Client: The target is an OB-fold domain-containing protein from Alphaproteobacteria: MTWHPASCGGIVHTTTTVRRKPERGGDYNVCMVELAEGVRMMSRVDEISPAEVTIGLPVTAFVGEIDGVPAVLCKPVEG

The starting minibinder is: GPALARRFLLAYASPRGQELSMQFFFFLHRNLSEDPDASPSSRRFRREAGRLFRRFEKHIRRALREEGASPREVEAVVHAFRRQFRFLLQ

Consultant: All structures and binding effects here are computed estimates, untested by experiment.

Client: How would you tag the L4→A + Q18→W variant: better, worse or tie?

Consultant: Worse, by prediction. In the starting design, L4 in helix 1 rests on target P70, while Q18 in helix 2 meets target V39 and hydrogen-bonds to the target's R40 backbone. The variant has no reliable placement, and either mutation could be responsible.

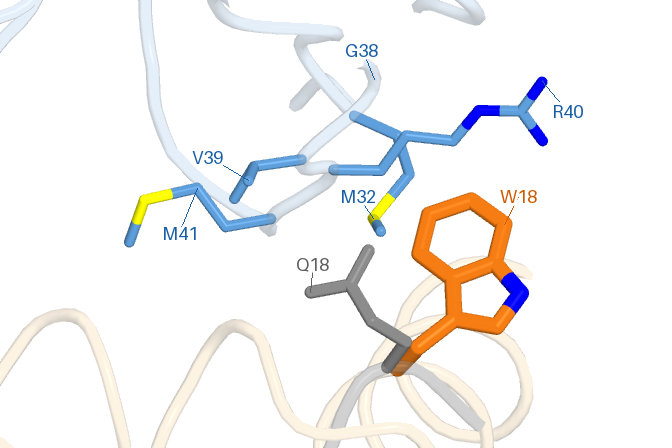
Q18→W near target V39 and R40, with the old side chain gray, the new one orange and target residues blue. Throughout, dashed lines are the polar contacts of just the one model drawn; some don't hold up in repeat predictions, and the text doesn't count them.

Client: Would R6→W + A13→M loosen the binder's grip?

Consultant: No, its modeled grip stays about the same. Position 6 gains contact with target W3, but loop residue 13 trades target M1 for a graze of V39, which binder Q18 stops touching. The changes may offset each other.

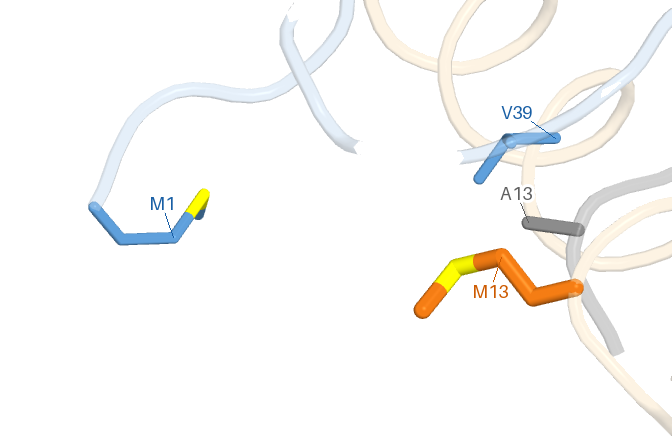
A13→M with target M1 and V39.

Client: What affinity change is expected for Y12→I + F85→L?

Consultant: None to speak of is expected. Isoleucine in the loop lies against target M41 as tyrosine does, so that contact apparently needs no ring. In helix 4, L85 adds only a faint touch on target M42.

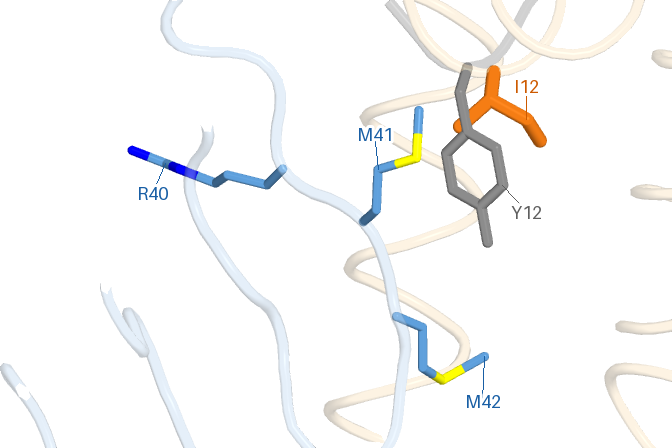
Y12→I beside target R40, M41 and M42.

Client: Does L10→V + L32→Q improve recognition of the target?

Consultant: No, predicted recognition is essentially unaffected. Position 10 loses a marginal contact with target M1. Position 32 exchanges hydrophobic contact with target V18 for a hydrogen bond to the T17 backbone, while binder S33 loses its bond to target T16.

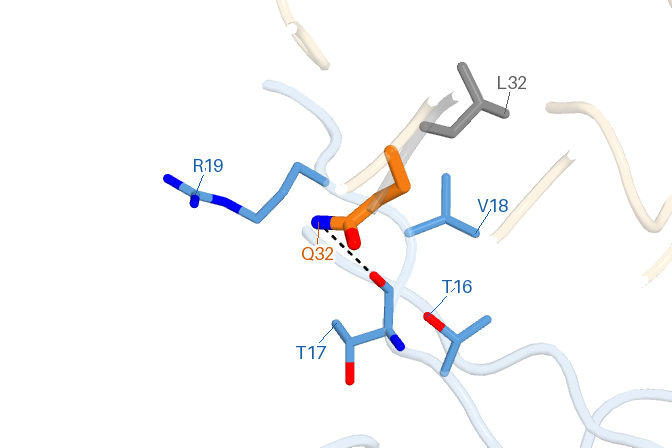
L32→Q along target T16 through R19.

Client: Better, worse or tie for A5→L + Q84→N?

Consultant: A computed tie. The larger L5 reaches target S7 and V72, while the shorter N84 gives up target A71 and just brushes I66. Helix 1 gains other contacts, but binder S33 loses its bond to target T16.

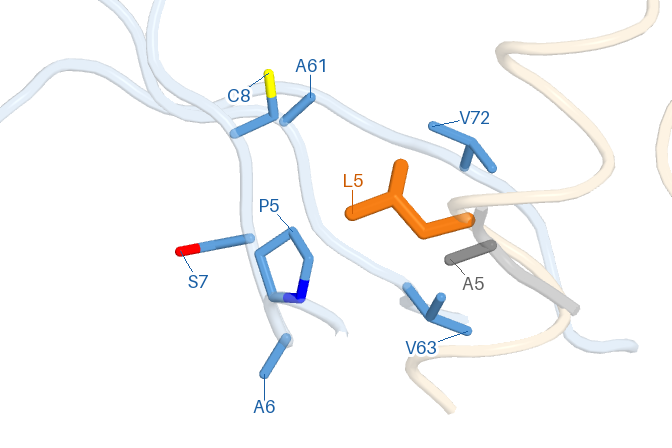
A5→L near target S7 and V72, with the old binder overlaid on the new pose.

Client: Would the P2→E + A13→S variant lose grip?

Consultant: No, its predicted grip holds. Neither residue at position 2 engages the target steadily, and S13 leaves target M1 to skim V39. The M1 contact looks dispensable.

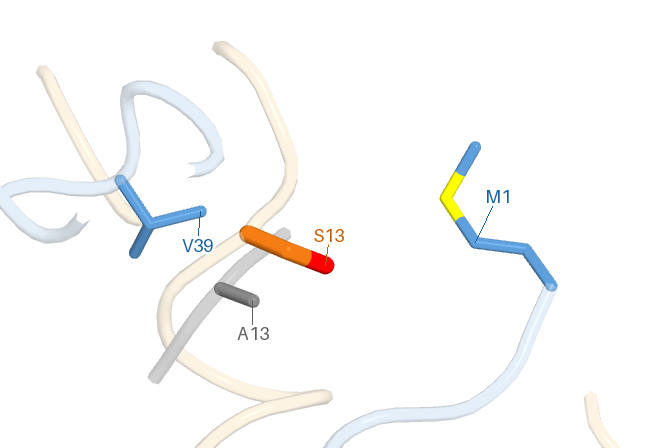
A13→S with target M1 and V39.

Client: How should affinity change with L9→G + D37→N?

Consultant: Hardly at all, in the model. Glycine removes helix 1 contacts with target W3, M41 and V63, while position 37 makes no steady contact either way. Binder Q90 gains a backbone hydrogen bond to target Y28, but the contacts don't clearly explain why the loss is tolerated.

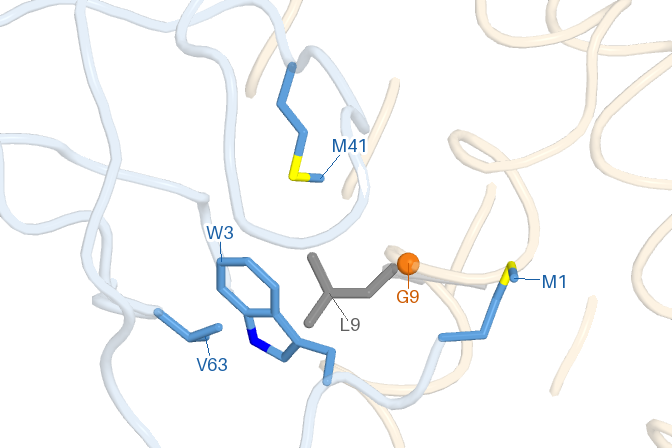
L9→G facing target W3, M41 and V63.

Client: Is recognition improved by L4→V + Q18→I?

Consultant: No, it is predicted to worsen, again with no dependable pose. Valine shortens the side chain that meets target P70, and isoleucine has no polar group for the target's R40 backbone. Both setbacks shrink L4 and replace Q18, so I can't separate the effects.

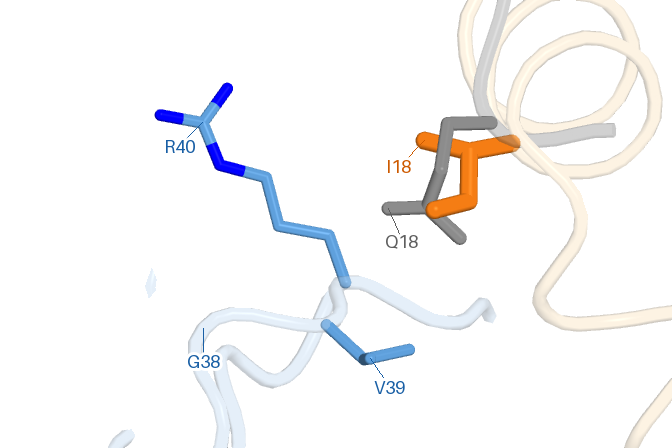
Q18→I beside target G38, V39 and R40.

Client: Which tag goes on L9→V + A80→V?

Consultant: Tie is the prediction. V9 keeps target W3 and M41 but loses V63, and position 80 in helix 4 still only grazes target P70.

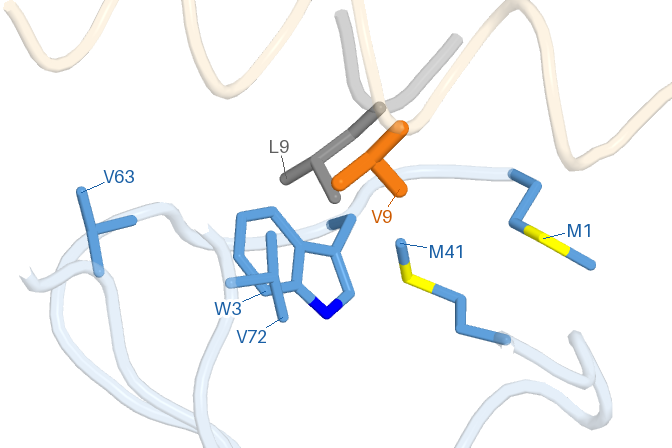
L9→V among target W3, M41 and V63.

Client: Would S21→M + Q90→W cost any grip?

Consultant: No, modeled grip is much the same. M21 in helix 2 settles against target M32 and M42, a natural hydrophobic match, while terminal W90 only skims target R20, Y28 and R44. The added contact brings no evident gain, so the starting design remains the incumbent.

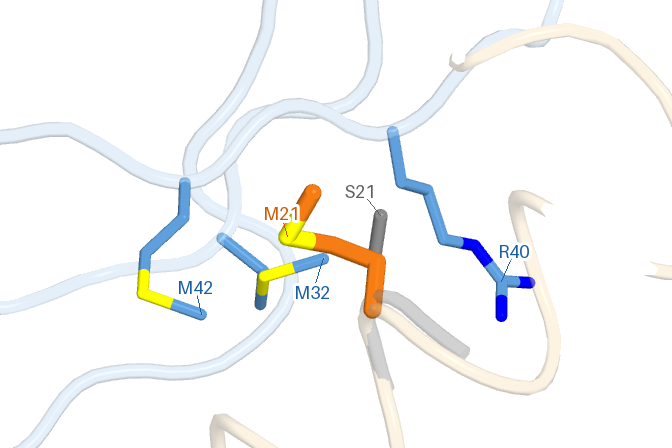
S21→M with target M32, R40 and M42.

Client: What is the expected affinity change for L28→I + Q90→N?

Consultant: A predicted increase, making this the incumbent. In helix 2, I28 keeps target V30 and adds M42. Where Q90 merely brushes the target, N90 makes backbone hydrogen bonds with target R20 and Y28 and also bonds to R24. Better hydrophobic fit and a secured tail could each contribute.

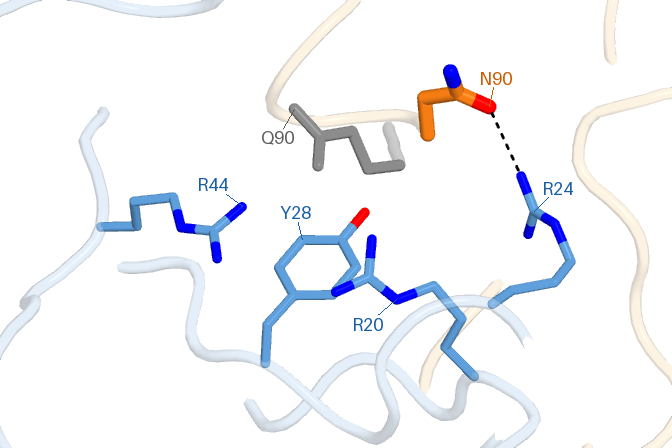
Q90→N among target R20, R24, Y28 and R44.

Client: Does G1→S + F8→Y confer better recognition?

Consultant: No, computed recognition is about level. S1 grazes target V63, and Y8 reaches target V72 where F8 has no steady partner. These additions don't displace the incumbent.

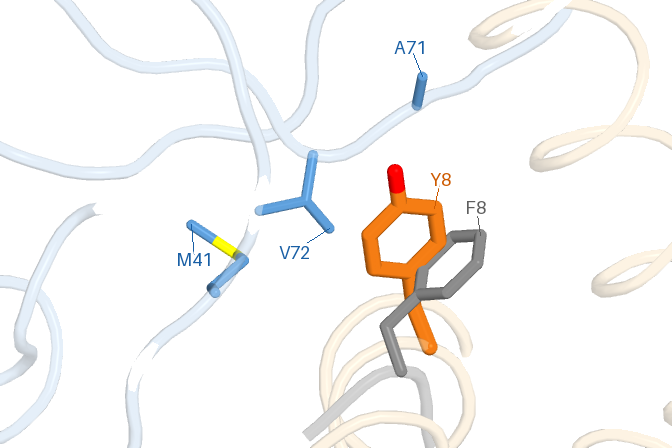
F8→Y near target M41, A71 and V72.

Client: Your tag for L4→F + L9→I?

Consultant: Better, as modeled, and both mutations carry forward. In the incumbent, L4 only grazes target W3, whereas F4 lies against target V63, P70 and A71. Position 9 moves from target M41 to L35, and binder F8 takes up M41. Helix 1 plausibly fits this hydrophobic surface better, though neither mutation is isolated.

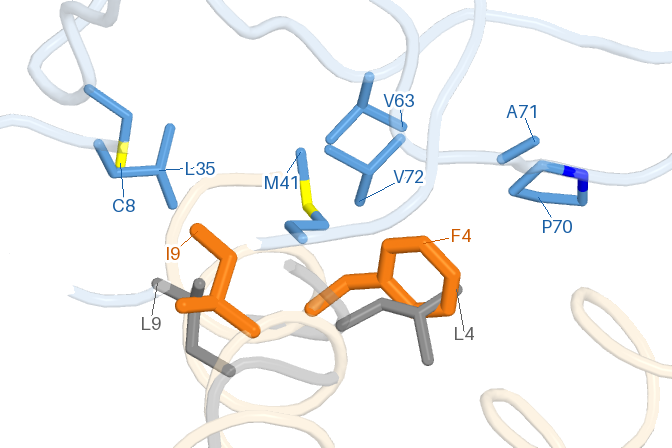
L4→F and L9→I with target L35, M41, V63, P70 and A71.

Client: Would P36→W + A80→W weaken the grip?

Consultant: Yes, predicted grip loosens sharply. Loop residue 36 keeps target R19 and R20, adds K21 and P22, and bonds to the R20 backbone. Position 80 goes from a light touch to resting on target I66, V69 and A71. However, binder D37 loses its salt bridge to target K21, and binder L88 loses contact with target Y28. The bulky rings may disturb the surrounding fit.

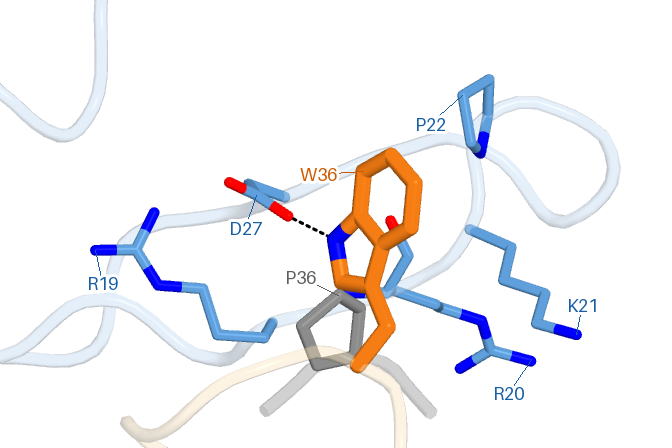
P36→W beside target R19 through P22.

Client: What should Y12→P + F87→L do to affinity?

Consultant: Raise it, the model suggests, giving a new incumbent. P12 abandons tyrosine's contacts with target M41 and M42, including a hydrogen bond. Position 87 leaves target R20 and Y28 for the hydrophobic I66 and V69. The pose shifts: binder S33 bonds to target T16 and the T17 backbone, and binder Q84 to the target's V72 backbone. The gain may come from this reseating as a whole.

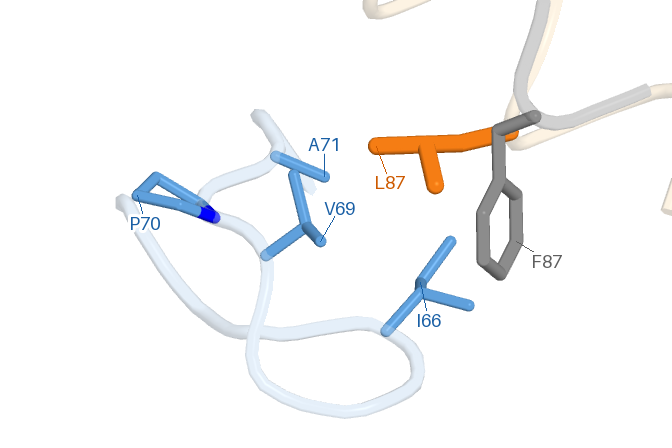
F87→L near target I66 and V69, with the old binder overlaid on the new pose.

Client: Does E34→V + R83→A improve recognition?

Consultant: No, it is predicted to be largely unchanged. V34 brushes target R19, while A83 keeps target V69 but loses arginine's bond to the P70 backbone. Binder S33 loses its bonds to target T16 and T17, perhaps offset by a salt bridge between binder D37 and target K21.

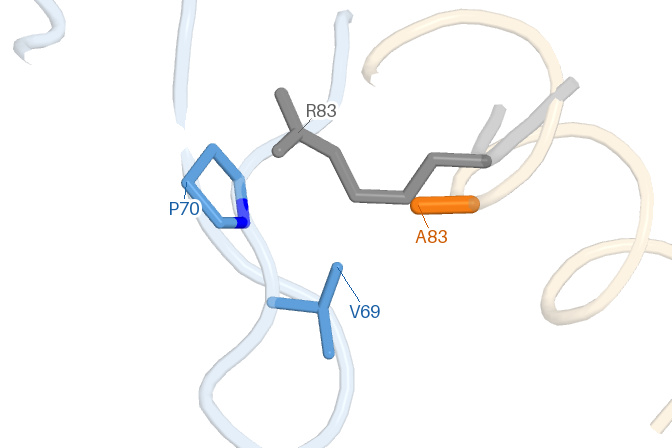
R83→A beside target V69 and P70.

Client: And the tag for A5→L + Q84→N on this incumbent?

Consultant: Worse, by prediction, although the same pair ties on the starting design. Position 5 moves from target W3 to V63 and V72. N84 keeps the bond to the target's V72 backbone but no longer nestles against that residue, and binder L87 loses target V69. The shifted pose may tolerate these size changes less well.

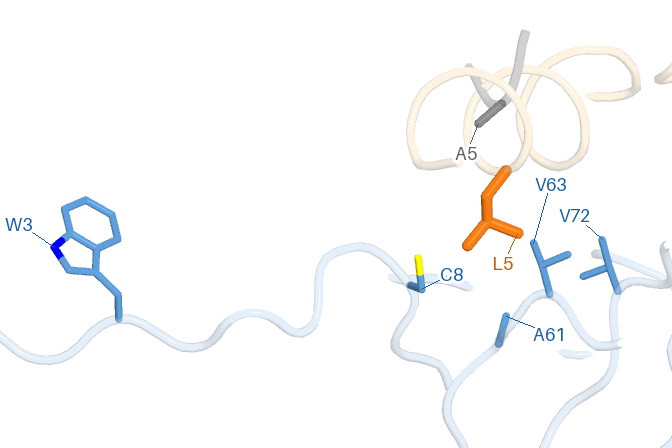
A5→L among target W3, V63 and V72.

Client: Which design comes out best overall?

Consultant: The one carrying L4→F + L9→I + Y12→P + L28→I + F87→L + Q90→N, with far better predicted binding than the start and a confidently modeled interface: GPAFARRFILAPASPRGQELSMQFFFFIHRNLSEDPDASPSSRRFRREAGRLFRRFEKHIRRALREEGASPREVEAVVHAFRRQFRLLLN

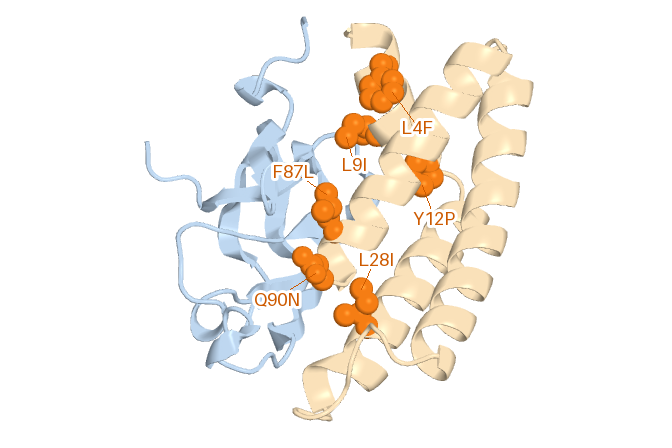
The whole final complex, with the target pale blue, the binder pale orange and side chains that differ from the start as orange spheres.

Client: What does this target want from a binder?

Consultant: The predictions favor a hydrophobic helix 2 face against the target's strands. Binder F25 covers target T14 through T16 and V30 through M32, with M22, F24, I28 and L32 alongside, although F25, M22 and F24 are never varied. Polar side chains border that face: binder Q18 bonds to the target's R40 backbone, and binder H29 and S33 to target T16.

In helix 4, they favor binder L87 against target I66 and V69, L88 against target M42 and R44, and Q84 reaching the target's V72 backbone, followed by a small polar N90 near target R20 and Y28. Helix 1 does well with F4 and I9, though only I9 keeps steady contacts in the final pose, with target W3 and L35.

They disfavor shrinking position 4 while replacing Q18, putting tryptophans at both 36 and 80, and combining L5 with N84 in the final pose. All this evidence comes from paired mutations, and extra contact alone often leaves predicted binding unchanged.